Antibody substitutions against a DUF3168 domain-containing protein

This site on a DUF3168 domain-containing protein posed a problem of mixed chemistry. Its loops and helices placed nonpolar side chains beside lysines, aspartates and exposed backbone. A binder had to cover the nonpolar patches without stripping water from polar groups that it could not pair. All the structures and binding outcomes described here came from computation, and none was measured.

Target sequence: MIYKEHIKRLLQDVTGLKVTPFFSVGPYPAIVYKHTPVSGGLLLESQLEIRIIGKVYDDLLNIKQKVVEVLDNPDMDYKDYEGFSYHSELAGGGDLFNDTIQMWECITIFTMTWRCK

Starting antibody Fv: VH: QVQLVESGGGVVRPGRSLRLSCAASGFTFSSYAMNWVRQAPGKGLEWVAYIVPRSGFAYYRDSVKGRFTISRDDSKNTLYLQMNSLRTEDTAVYYCARDLAPAGKRFLFGVGMAVWGLGTTVTVSS VL: DIVMTQSPLSLSVTPGEPASISCRSSQSLLARDGDSYLDWYLQKPGHSPQLLIYLGSNRASGVPDRFSGSGSGTEYTLKISRVEAEDVGVYYCMQSWSYPWTFGQGTKLEIK

Residues are numbered sequentially along each chain, without an antibody numbering scheme. Antibody residues are labelled heavy-chain or light-chain, and the others belong to the target. Each trial was made from the best design so far, called the baseline, and compared with it.

Trial 1. Heavy-chain Y59H was paired with light-chain Y37N. The heavy-chain tyrosine had hydrogen-bonded to the backbone of target T15 and rested against L17 and I63, while the light-chain tyrosine lay against P27. The variant was predicted to bind far more weakly, and the starting design remained the baseline. No reliable model of the complex emerged, so the new contacts were unknown. Smaller, more polar side chains probably covered the nonpolar surface less well, although the two effects could not be separated.

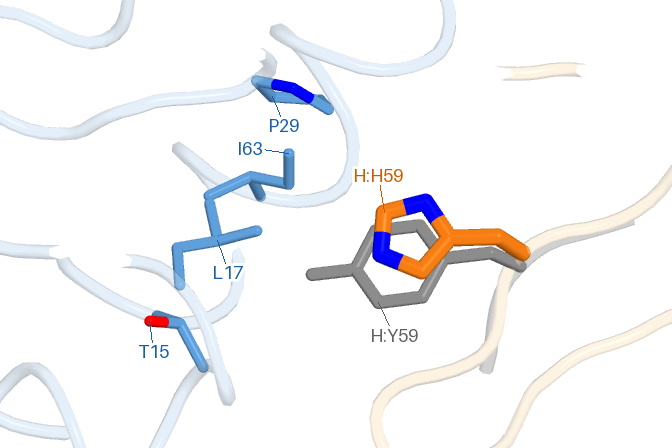
Heavy-chain Y59H, overlaid on the earlier pose near target T15, L17, P29 and I63, with the old side chain gray, the new one orange and target residues blue. Dashes in these pictures mark polar contacts in a single prediction; the text follows the consensus of the predictions, so the two can differ.

Trial 2. Light-chain Q27V/D33V replaced two polar residues in CDR-L1. The glutamine had hydrogen-bonded to target K55, and the aspartate had formed a salt bridge with K18. Predicted affinity decreased sharply, and both substitutions were dropped. The variant could not be placed on the target with confidence. A valine side chain offers neither charge nor a hydrogen-bond acceptor, so leaving these lysines without their partners was a plausible cost.

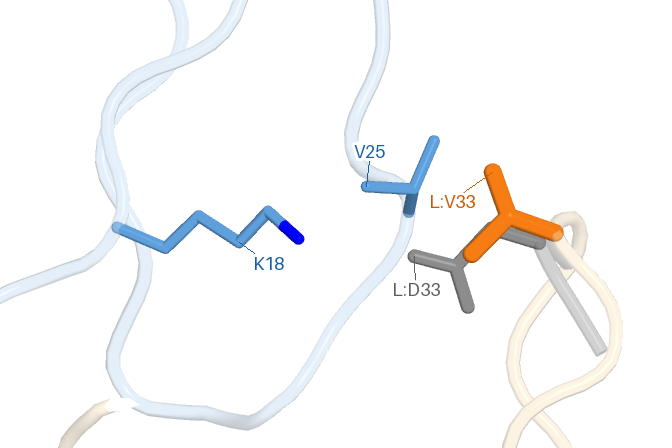
Light-chain D33V beside target K18 and V25.

Trial 3. Heavy-chain F107Y was combined with light-chain R32L. The phenylalanine, in CDR-H3, had lain along target G16, L17 and K18. The arginine had touched F23 and V25, and its backbone had hydrogen-bonded to that of V25. The pair was predicted to boost binding and became the baseline. Heavy-chain Y107 contacted Q12, L17, K18 and P27, while light-chain L32 kept both the packing and the backbone bond with V25. Nearby, heavy-chain F109 lost contact with L17. Tyrosine may have suited the partly polar surroundings, and leucine the nonpolar valine, but neither could be credited alone.

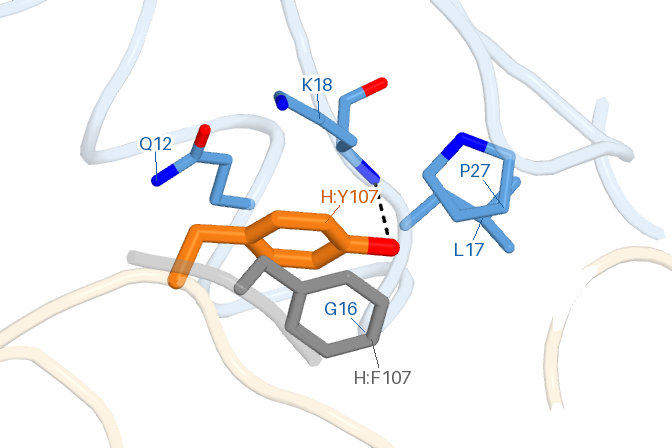
Heavy-chain F107Y among target Q12, G16, L17, K18 and P27.

Trial 4. Heavy-chain S55D/Y107D introduced two carboxylates. The serine, in CDR-H2, had touched target V14 and hydrogen-bonded to its backbone, and the tyrosine had spanned Q12, L17, K18 and P27. These substitutions were predicted to diminish binding and were not kept. Heavy-chain D55 found no lasting partner, while heavy-chain D107 formed a salt bridge with K8. Light-chain D33 gained contact with V25, but heavy-chain Y59 lost I63 and heavy-chain F109 lost G16. The new charge pair apparently did not repay the lost packing and hydrogen bond.

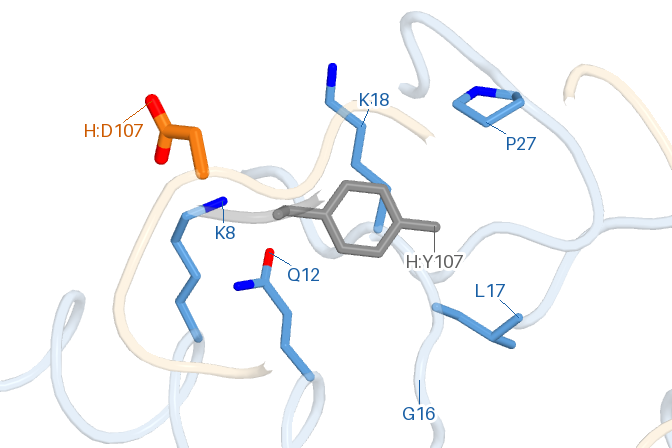
Heavy-chain Y107D with target K8, Q12, G16, L17, K18 and P27.

Trial 5. Heavy-chain V52L/F57Q altered CDR-H2, where the valine had sat against target G16 and the phenylalanine against the helical residues N62, I63 and K66. A large decrease in predicted affinity followed, leaving the baseline unchanged. The modelled arrangement was too uncertain to show new contacts. Glutamine may have been a poor replacement for a flat nonpolar ring on the helix, or the longer leucine may have crowded the backbone at G16.

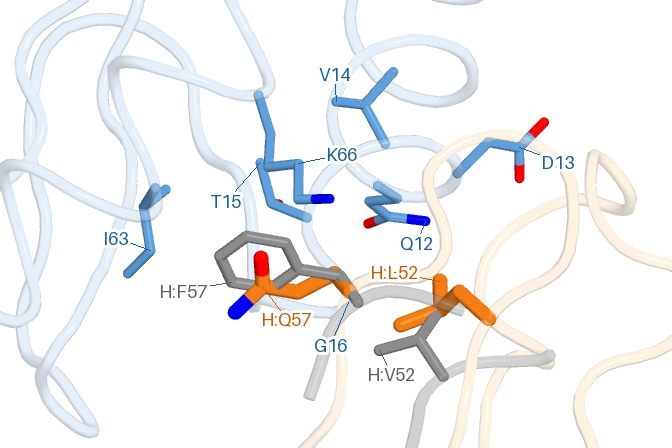
Heavy-chain V52L/F57Q near target Q12 through G16, I63 and K66.

Trial 6. Heavy-chain S55V accompanied light-chain Y37M. The serine had supplied a hydrogen bond to the target V14 backbone, and the tyrosine had covered P27. This design was predicted to bind much more weakly and was set aside. With no dependable binding geometry, the cause could only be inferred. Valine lacks the hydroxyl of serine, and methionine lacks the aromatic face that often pairs well with a proline ring.

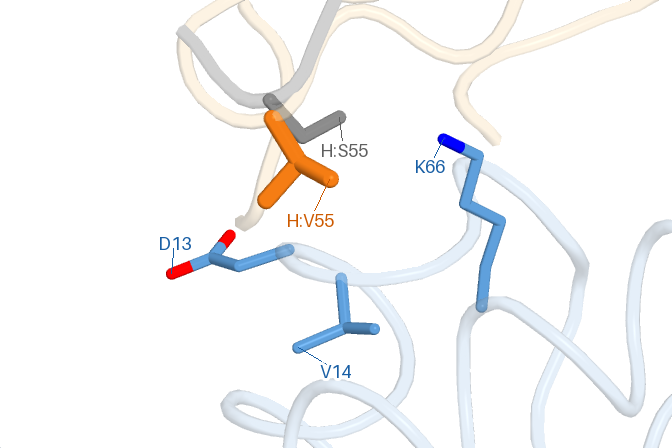
Heavy-chain S55V beside target D13, V14 and K66.

Trial 7. Heavy-chain G104A was made together with light-chain Y99N. The glycine had only grazed target D13, whereas the tyrosine, in CDR-L3, had leaned on P29. Predicted affinity was essentially unchanged, and the baseline stayed as it was. Heavy-chain A104 made no consistent contact. Light-chain N99 still touched P29 and made a backbone-to-backbone hydrogen bond with Y28, while heavy-chain Y107 lost L17 and P27. A ring seemed dispensable at light-chain position 99, although offsetting gains and losses were also possible.

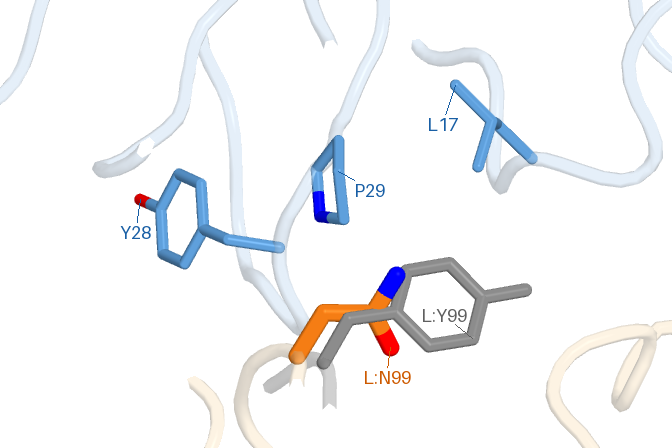
Light-chain Y99N with target L17, Y28 and P29.

Trial 8. Heavy-chain F109W was joined by light-chain A31S. The phenylalanine had rested on target G16, and the alanine had been at the edge of contact with V25. The variant was predicted to bind more tightly, and both substitutions entered the baseline. Heavy-chain W109 retained G16 and extended to Q12 and D13, while light-chain S31 merely brushed V25 and G26. The broader reach of the indole ring was the likelier explanation, though it was not tested apart from the serine.

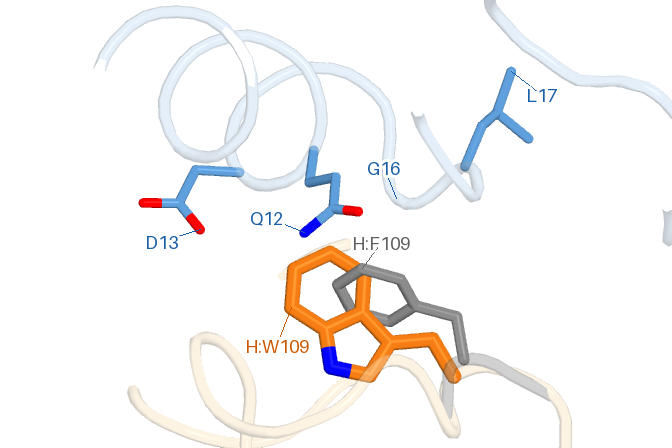
Heavy-chain F109W near target Q12, D13, G16 and L17.

Trial 9. Heavy-chain W109Y was paired with light-chain L32F. The tryptophan had covered target Q12, D13 and G16, and the leucine had met V25 through packing and a backbone hydrogen bond. The substitutions were predicted to diminish binding greatly, so neither was retained. Heavy-chain Y109 contacted only G16. Light-chain F32 preserved the interactions with V25 and added F23. Like the earlier phenylalanine at heavy-chain position 109, tyrosine did not pack against Q12 and D13, which may have contributed. The contacts did not fully explain the size of the decline.

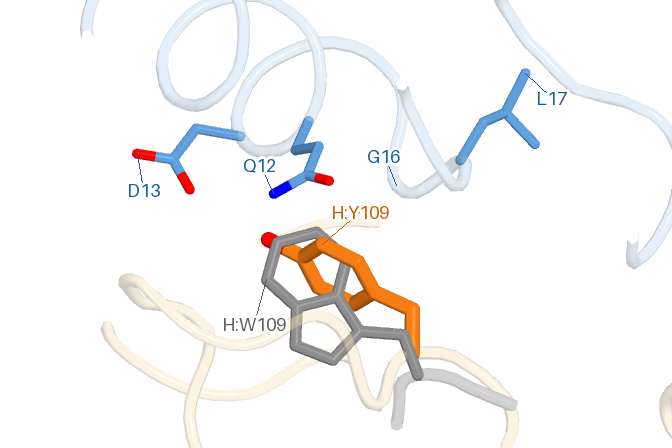
Heavy-chain W109Y near target Q12, D13, G16 and L17.

Trial 10. Light-chain W97F/Y99R changed two aromatic residues in CDR-L3. The tryptophan had stretched across target G26, P27 and Y28, with a hydrogen bond between its backbone and that of Y28. The tyrosine had touched P29. Predicted affinity decreased steeply, and the baseline stood. No trustworthy pose was obtained. Phenylalanine may have covered too little of the loop. Since asparagine had been tolerated at light-chain position 99, any penalty there more likely came from the length or charge of arginine than from losing the ring.

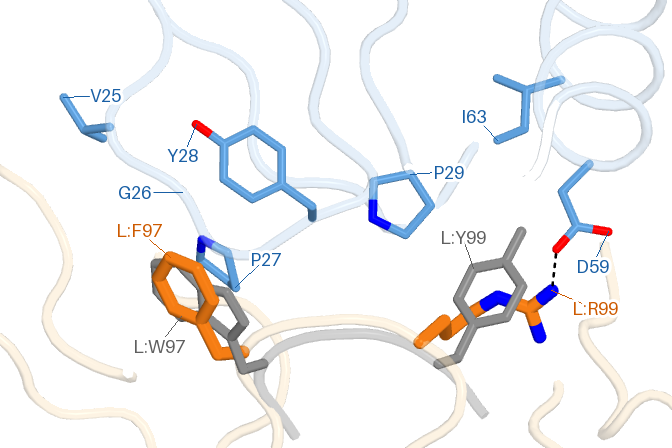
Light-chain W97F/Y99R with target V25 through P29, D59 and I63.

Trial 11. Heavy-chain S55Y was combined with light-chain S98E. The heavy-chain serine had contacted target V14 and hydrogen-bonded to its backbone, while the light-chain serine had scarcely reached Y28. Predicted affinity increased, making this variant the baseline. Heavy-chain Y55 packed against D13, V14 and V70, and its backbone hydrogen-bonded to K66. Light-chain E98 formed a salt bridge with K55. Wider aromatic coverage, the added charge pair or both could have explained the gain. Heavy-chain W109 meanwhile lost its packing on Q12 and G16, suggesting that those contacts were not essential in this setting.

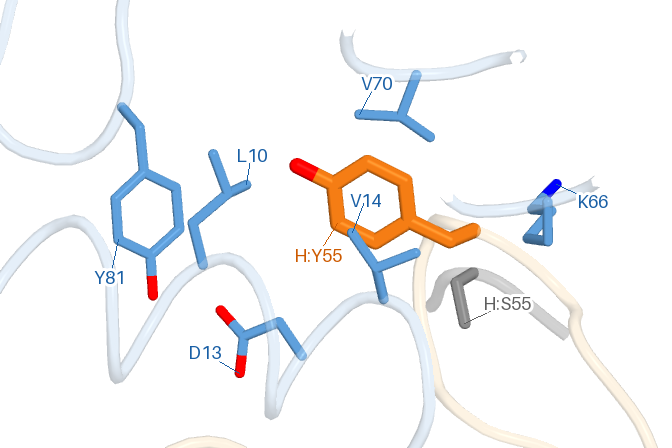
Heavy-chain S55Y among target L10, D13, V14, K66, V70 and Y81.

Trial 12. Heavy-chain Y55E/A103K placed opposite charges in CDR-H2 and CDR-H3. The tyrosine had engaged target D13, V14, V70 and K66, and the alanine had lightly touched D13. The resulting antibody was predicted to bind far more weakly and was discarded. Heavy-chain E55 held no stable contact, and heavy-chain K103 stayed at the margin of D13 without forming a salt bridge. Heavy-chain Y107 lost its packing on L17 and K18, along with a hydrogen bond it had made to the G16 backbone in the baseline. New packing by heavy-chain V52 on G16 and heavy-chain W109 on G16 and L17 apparently did not compensate. Glutamate was probably ill suited to a patch of valines bordered by an aspartate.

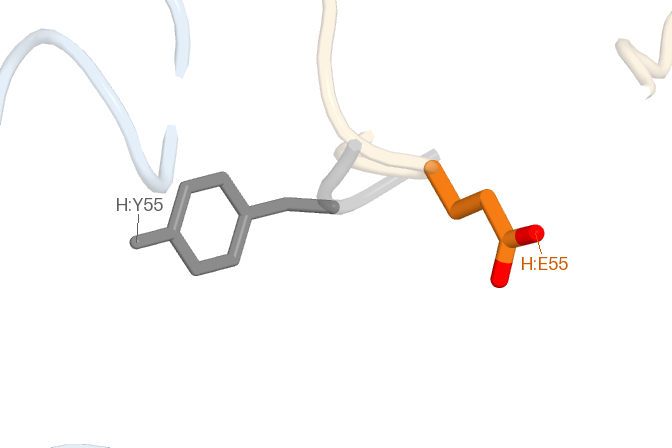
Heavy-chain Y55E, with the old binder overlaid on the new pose and no target residue near enough to be drawn.

Trial 13. Heavy-chain Y55R/Y59W replaced two CDR-H2 tyrosines. The first had covered target D13, V14 and V70 and bonded through its backbone to K66. The second had hydrogen-bonded to the T15 backbone while touching L17 and I63. The pair was predicted to diminish binding severely, and the baseline kept both tyrosines. Heavy-chain R55 lay against K66, bringing positive charges together. Heavy-chain W59 contacted P29, D59 and I63 but made no bond to T15. Heavy-chain F57 lost K66, and heavy-chain Y107 lost L17 and its G16 bond, although heavy-chain W109 regained G16. Charge repulsion and the missing hydrogen bonds were both plausible causes.

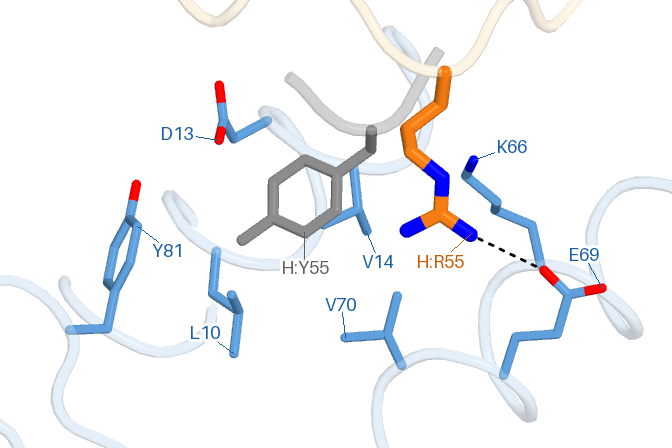
Heavy-chain Y55R among target L10, D13, V14, K66, E69, V70 and Y81.

Trial 14. Heavy-chain Y50F/V52N changed a tyrosine that had skimmed target G16 and a valine that by then sat loosely beside D13 through G16. Predicted affinity decreased by a wide margin, and neither substitution was carried forward. Heavy-chain F50 had no persistent contact, while heavy-chain N52 hydrogen-bonded to the D13 backbone. Heavy-chain Y107 gained K8 but lost L17 and its G16 bond, and heavy-chain W109 picked up G16. The original residues may have helped position their neighbours, since their own faint contacts did not account for so large an effect.

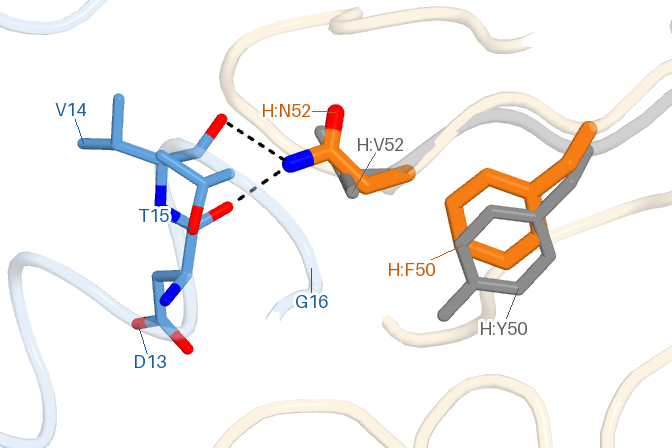
Heavy-chain Y50F/V52N beside target D13, V14, T15 and G16.

The best design overall was the baseline from trial 11, carrying heavy-chain S55Y/F107Y/F109W and light-chain A31S/R32L/S98E. It was predicted to bind far more tightly than the starting antibody, and its interface was modelled with confidence.

Final design: VH: QVQLVESGGGVVRPGRSLRLSCAASGFTFSSYAMNWVRQAPGKGLEWVAYIVPRYGFAYYRDSVKGRFTISRDDSKNTLYLQMNSLRTEDTAVYYCARDLAPAGKRYLWGVGMAVWGLGTTVTVSS VL: DIVMTQSPLSLSVTPGEPASISCRSSQSLLSLDGDSYLDWYLQKPGHSPQLLIYLGSNRASGVPDRFSGSGSGTEYTLKISRVEAEDVGVYYCMQSWEYPWTFGQGTKLEIK

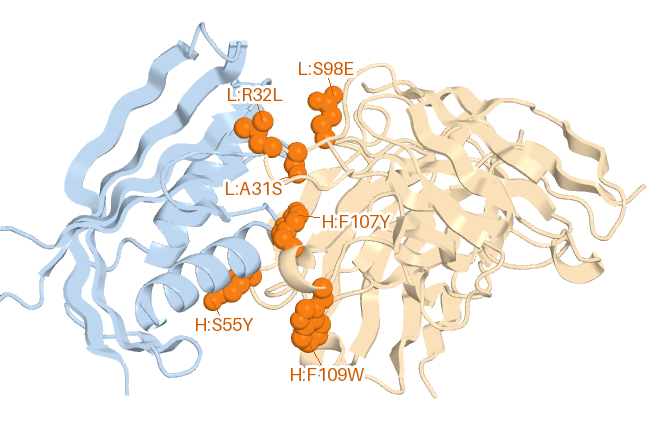
The whole final complex, with the target pale blue, the binder pale orange and side chains that differ from the start shown as orange spheres.

Overall, the predictions favored broad aromatic coverage combined with polar groups matched to the target's backbone and lysines. Because substitutions came in pairs, preferences at single positions remained inferences. On the heavy chain, the favored residues were Y55 against target V14 and V70, F57 against the helix at target I63, and Y59 and Y107, which packed on target L17 and hydrogen-bonded to the adjacent backbone. Designs with tryptophan at heavy-chain position 109 fared better than those with smaller rings, and heavy-chain Y50 and V52 appeared worth preserving despite their slight contacts.

Along the target loop from V25 to P29, the predictions favored aliphatic light-chain L32 and aromatic light-chain Y37 and W97, while light-chain position 99 tolerated asparagine. Light-chain D33 paired with target K18, light-chain Q27 and E98 with target K55, and the unvaried heavy-chain K65 with target D59. The changes to avoid, by these predictions, were shrinking the main aromatic side chains, replacing the lysines' partners with nonpolar residues, and placing a charge of either sign at heavy-chain position 55. A new salt bridge or hydrogen bond did not by itself ensure higher predicted affinity.